# Reading mutations in a minibinder against a peptidase C39-like protein

The target is the peptidase C39-like domain-containing protein from Deinococcus koreensis.

Target sequence: MARARFSAAKRARGRAWARLFDMKRSVVAALLLSPALAACLSRAEAAPPARVTLSGVGHEGQALNNCGPVTAKIILGYYGTRVTQAQAAQALKDDSRDVEVSTQELAAYLERQGLNTVIRYAGTQAQVRALVAAKLPVIVQQRLKVGDNTSHFRTVYAYTPESFTASDSLLGARLTLSESRF

Starting binder sequence: MKKEFEIILIIAPKNKLGKEFLEYLADLAETGLAGEFLEFMAKKAGSNKNPSEFSDEDLKKFIEEFKKKLK

All structures and binding outcomes here come from computation, and none has been measured.

## Variant 1

What happens when the starting binder, the first reference, takes the loop mutations Gly18 to Leu and Pro51 to Met?

Prediction: Computed binding goes down sharply. Leu18 gains no real contact, and Met51 loosens proline's hold on target Ala134. Losing glycine's flexibility or proline's rigidity may also disturb the loops.

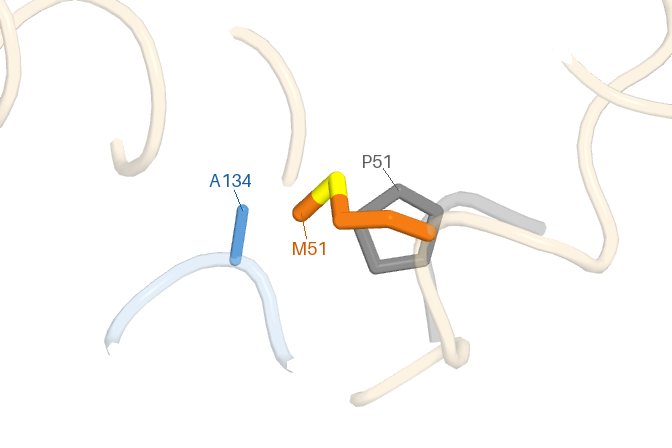
Binder Pro51 to Met beside target Ala134, with the old side chain gray, the new one orange and the target blue. Dashes in these pictures mark polar contacts in a single prediction; some don't hold up in repeat predictions, and the text doesn't count them.

## Variant 2

How do the strand mutations Ile7 to Asn and Ile11 to Ala fare?

Prediction: The modelled interface improves, and this becomes the reference. Asn7 keeps the backbone pairing with target Gln141 and adds hydrogen bonds to Thr103 and Gln141, polar neighbors that plausibly suit an amide. Ala11 gives up nonpolar contact with target Ile75, Tyr79 and Ile139 but keeps its backbone bond to Tyr79. Neither mutation can be credited alone.

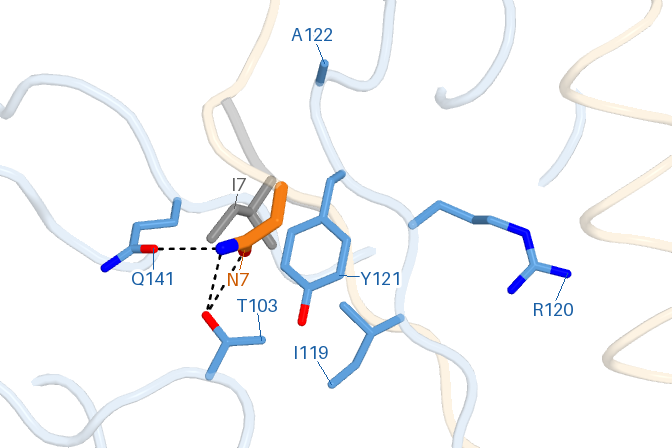
Binder Ile7 to Asn among target Thr103, Tyr121 and Gln141.

## Variant 3

What follows from Leu9 to Ile in the strand and Ala26 to Leu in the first helix?

Prediction: The variant is expected to be a much weaker binder. Ile9, branched nearer the backbone, no longer reaches target Ala107 and Thr117. Leu26 adds contact with target Gln127 and Leu131, though its bulk may crowd the helix.

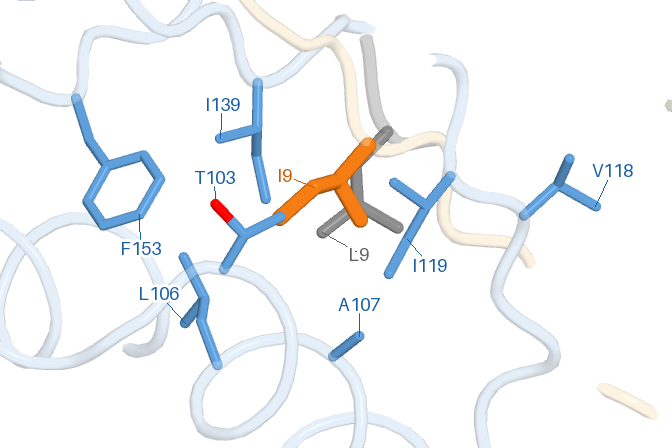
Binder Leu9 to Ile near target Thr103, Leu106, Ala107 and Ile139.

## Variant 4

What is the effect of Leu17 to Gln in a loop and Glu39 to Asn in the second helix?

Prediction: This design is predicted to bind worse. Binder position 17 keeps its backbone bond to target Asn116, and position 39 only grazes the target before and after. The contacts do not explain the decline.

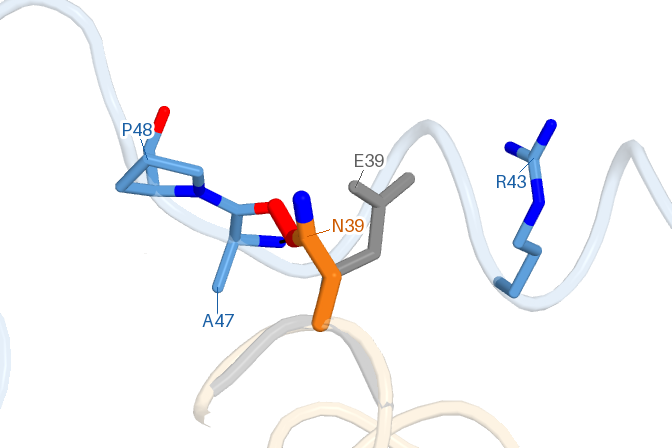
Binder Glu39 to Asn near target Arg43, Ala47 and Pro48, with the old binder overlaid on the new pose.

## Variant 5

Where the binder's strand ends, what do Pro13 to Lys and Lys14 to Asn do?

Prediction: The modelled interface deteriorates. Lys13 adds a hydrogen bond to the backbone of target Tyr79, but Asn14 loses the salt bridge to target Glu111 and contact with Leu115 and Asn116. Those losses may outweigh the new bond.

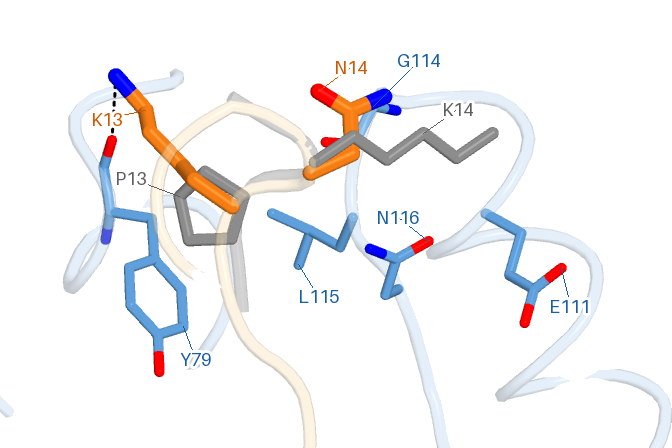
Binder Pro13 to Lys and Lys14 to Asn beside target Tyr79, Glu111 and Gly114.

## Variant 6

How does the second helix take Leu38 to Pro and Glu39 to Gly?

Prediction: Computed binding drops steeply. Leu38 rests against target Ala133 and Ala134, whereas Pro38 trades Ala134 for Pro48. Binder position 39 stays marginal. Proline and glycine both tend to destabilize helices, which may matter more than the shifted contacts.

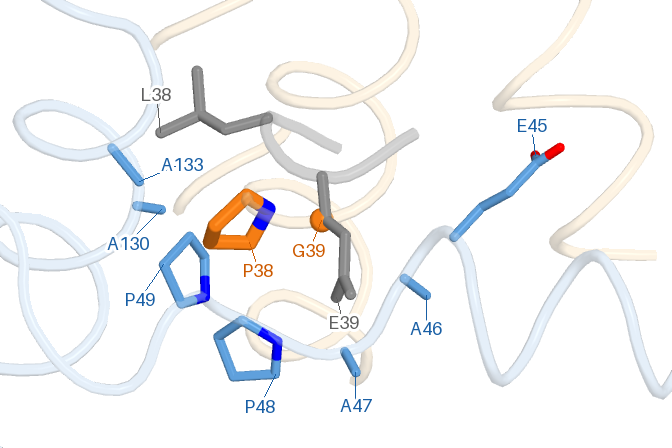
Binder Leu38 to Pro and Glu39 to Gly near target Ala46, Pro48 and Ala133, with the old binder overlaid on the new pose.

## Variant 7

What comes of Ala29 to Lys in the first helix and Lys69 to Asn in the third?

Prediction: The variant is predicted to bind far worse. Ala29 fits against target Gln127 and Leu131, while Lys29 only skims the surface, suggesting that a long, charged side chain fits poorly. Binder position 69 has no lasting target contact either way.

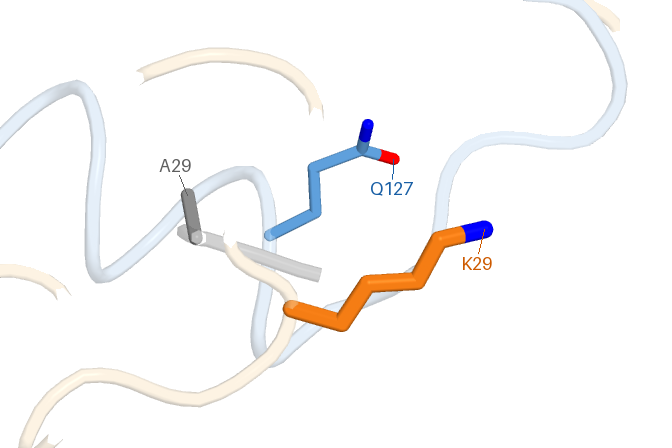
Binder Ala29 to Lys beside target Gln127, with the old binder overlaid on the new pose.

## Variant 8

What if Glu4 to Asp, in the opening loop, accompanies Leu38 to Lys?

Prediction: A weaker binder is expected. Unlike the loosely held Glu4, Asp4 hydrogen-bonds to the target backbone at Gly123 and Gln125. Lys38, however, largely leaves target Ala133 and Ala134, a nonpolar patch that probably suits leucine better.

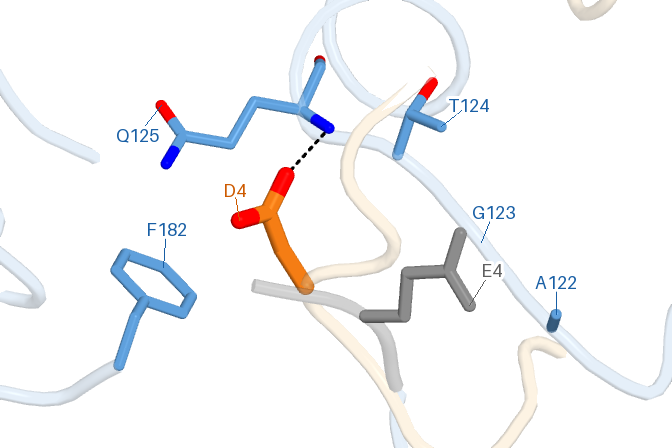
Binder Glu4 to Asp near target Gly123, Gln125 and Phe182.

## Variant 9

How does the design respond to Glu4 to Arg and, in the first helix, Leu22 to Arg?

Prediction: Computed binding goes down. Arg4 stays peripheral. Arg22 keeps leucine's contacts with target Asn116 and Leu136, hydrogen-bonds to Asn116 and reaches Val118 and Leu131. Placing a charge among nonpolar side chains may cost more than these contacts return.

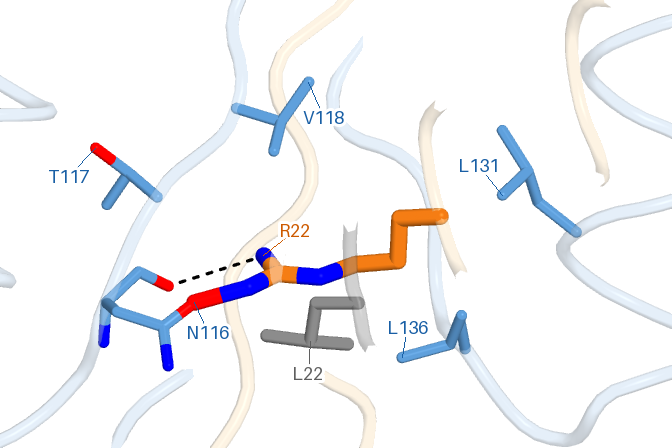
Binder Leu22 to Arg among target Asn116, Val118, Leu131 and Leu136.

## Variant 10

What do the loop mutations Glu6 to Met and Asn50 to Ala bring?

Prediction: This variant is predicted to bind better and becomes the reference. Glu6 lay against target Gln141 and Ser151, while Met6 settles against Thr124, Val128, Val140 and Phe182, and binder Phe5 withdraws from target Gly123 and Thr124. This largely nonpolar pocket plausibly suits methionine. Ala50 touches target Lys135 as asparagine did, but could also contribute.

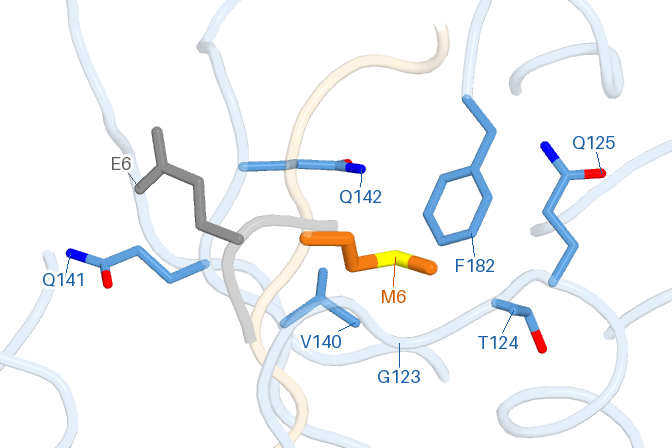
Binder Glu6 to Met near target Thr124, Val140, Gln141 and Phe182.

## Variant 11

What results from pairing Ala11 to Gly with Ala29 to Lys?

Prediction: The modelled interface deteriorates markedly. Gly11 loses contact with target Leu115 and may loosen the strand. Lys29 loses target Leu131, and the salt bridges from binder Lys14 to target Glu111 and binder Glu23 to target Arg120 disappear. Suspicion again falls on Lys29, though it is not tested alone.

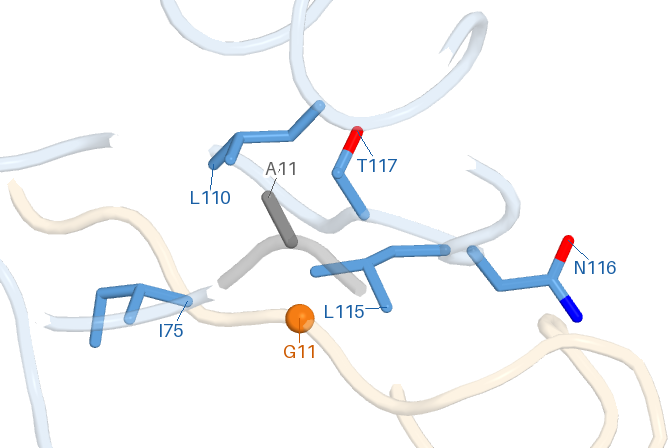
Binder Ala11 to Gly near target Ile75, Leu115 and Thr117.

## Variant 12

How do Ile8 to Met, in the strand, and Leu38 to Phe compare with the reference?

Prediction: A far weaker binder is expected. Met8 keeps the backbone pairing with target Arg120 but loses Val128, and Phe38 exchanges target Ala133 for Ala130. Both remain hydrophobic, so shape probably matters at one or both sites.

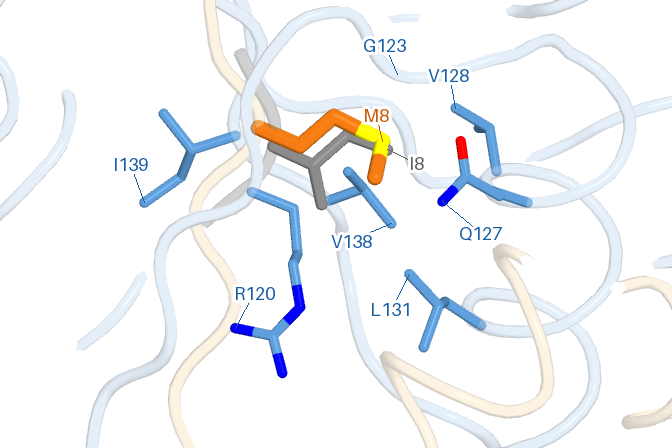
Binder Ile8 to Met among target Arg120, Gln127, Val128 and Val138.

## Variant 13

What happens with Phe5 to Trp, in the opening loop, and Leu38 to Thr?

Prediction: Computed binding falls a long way. Trp5 moves from target Arg143 to Gln141, Gln142 and Ser151, while Thr38 has no stable target contact. Uncovering target Ala133 and Ala134 is a plausible cause, though the larger ring may share the blame.

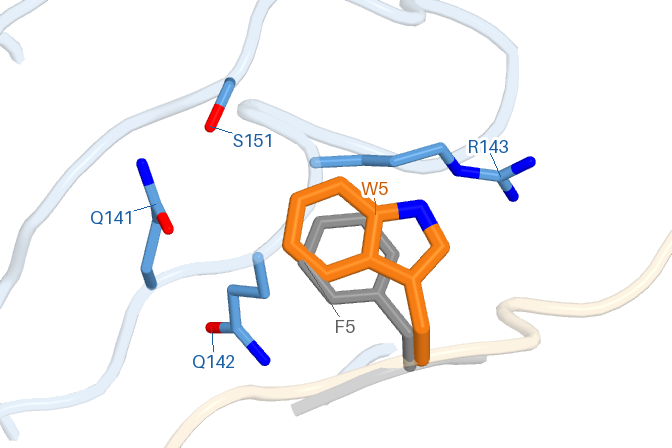
Binder Phe5 to Trp beside target Gln141, Gln142, Arg143 and Ser151.

## Variant 14

How does the strand take Leu9 to Phe and Ala12 to Arg?

Prediction: The design is predicted to bind much worse. Phe9 keeps leucine's partners and adds target Ile119, Arg12 adds target Leu136, and both keep their backbone pairing. These contacts do not explain the loss, though crowding or a poorly solvated charge might.

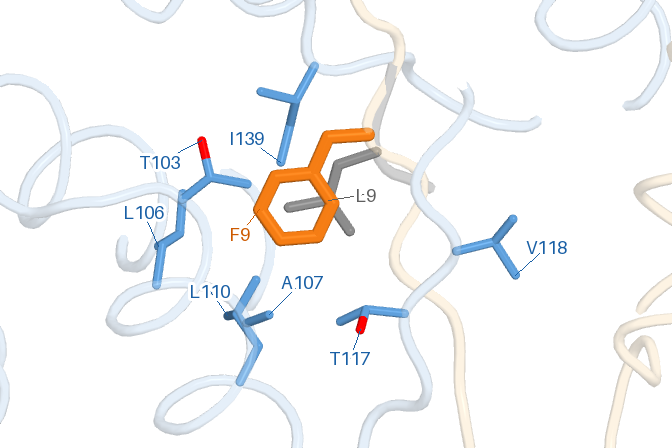
Binder Leu9 to Phe among target Leu106, Ala107, Thr117 and Ile139.

## Variant 15

What is the outcome of Leu22 to Ser with Ala50 to Val?

Prediction: The modelled interface deteriorates greatly. The small, polar Ser22 loses leucine's contact with target Asn116 and only brushes nearby nonpolar residues, while Val50 still meets target Lys135. A poorly filled space beneath the first helix may be responsible.

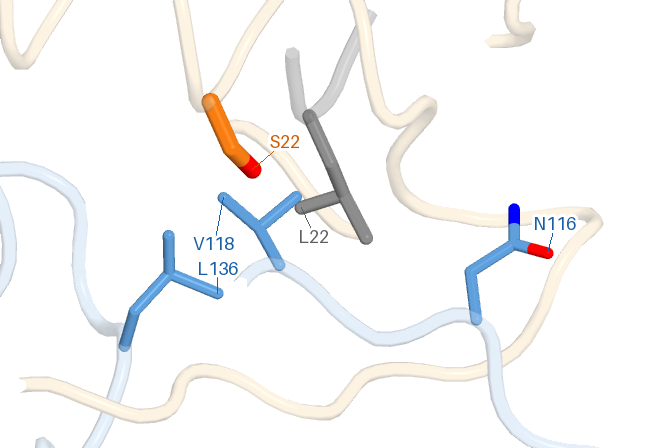
Binder Leu22 to Ser near target Asn116, Val118 and Leu136.

## Variant 16

What do Met6 to Asp and Ala11 to Met do together?

Prediction: Computed binding is about unchanged, and the reference stays. Asp6 leaves the nonpolar pocket for target Gln141. Met11 loses the backbone bond to target Tyr79 but adds contact with Ile75, Thr117, Val138 and Ile139. The effects may cancel, or both may be small.

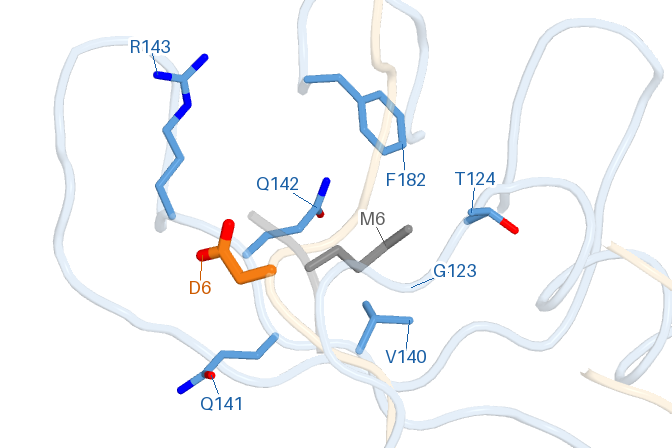
Binder Met6 to Asp near target Val140, Gln141 and Phe182.

## Variant 17

What follows from Met6 to Glu with Leu17 to Val?

Prediction: The variant is expected to bind about as well as the reference, which is kept. Glu6 swaps the pocket for a salt bridge to target Arg143 and hydrogen bonds to Arg143 and Ser151, which may compensate. Val17 retains the backbone bond to target Asn116. Methionine therefore appears dispensable at binder position 6.

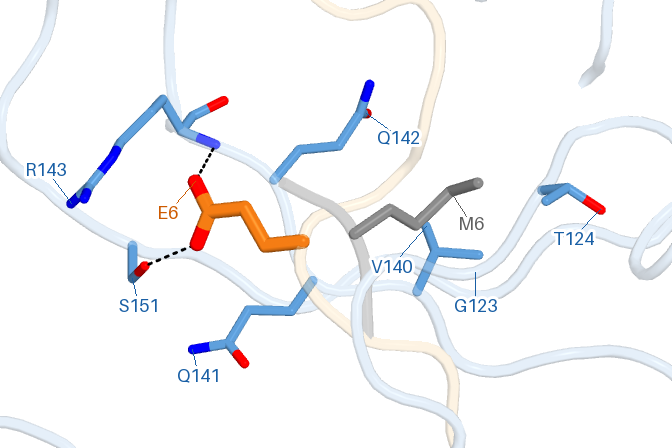
Binder Met6 to Glu near target Val140, Gln141, Arg143 and Ser151.

## Variant 18

How do the helix mutations Glu30 to Ile and Glu39 to Val fare?

Prediction: The design is predicted to bind worse. Val39 gains contact with target Glu45 and Ala46, but Ile30 cannot keep the salt bridge to target Arg120, and binder Glu23 loses its own as well. Weaker charge pairing is a likely cause.

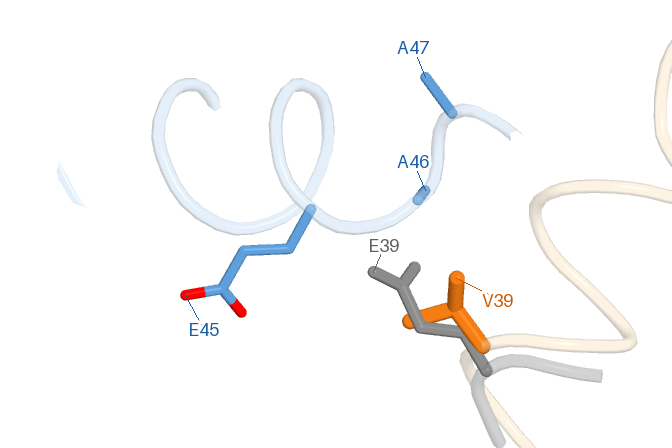
Binder Glu39 to Val beside target Glu45, Ala46 and Ala47.

## What the target wants from a binder

The best design overall is variant 10, which is predicted to bind better than the start. It carries Glu6 to Met, Ile7 to Asn, Ile11 to Ala and Asn50 to Ala.

Final binder sequence: MKKEFMNILIAAPKNKLGKEFLEYLADLAETGLAGEFLEFMAKKAGSNKAPSEFSDEDLKKFIEEFKKKLK

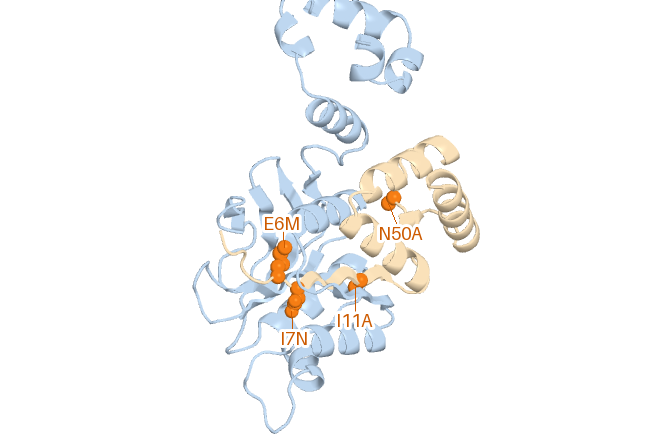
The final complex, with the target pale blue, the binder pale orange and side chains that differ from the start as orange spheres.

The predictions favor a binder whose residues 6 to 12 pair, backbone to backbone, with target segments Asn116 to Gly123 and Ile139 to Gln141. Because mutations come in pairs, individual preferences are inferences. Along this stretch, the models favor a hydrogen-bonding Asn7, aliphatic Ile8, Leu9 and Ile10, and a small Ala12. Binder position 6 accepts methionine or an acidic residue, and position 11 accepts alanine or methionine.

Around the strand, the predictions favor complementary charges: binder Lys14 and Lys19 for target Glu111, and binder Glu23, Asp27 and Glu30 for target Arg120. They also favor alanine at binder positions 26 and 29, leucine at 22, and leucine at 38 to cover target Ala133 and Ala134.

They argue against reshaping the binder's Ile8 or Leu9, placing charge at 22, 29 or 38, removing its salt bridges, or putting proline and glycine into its second helix.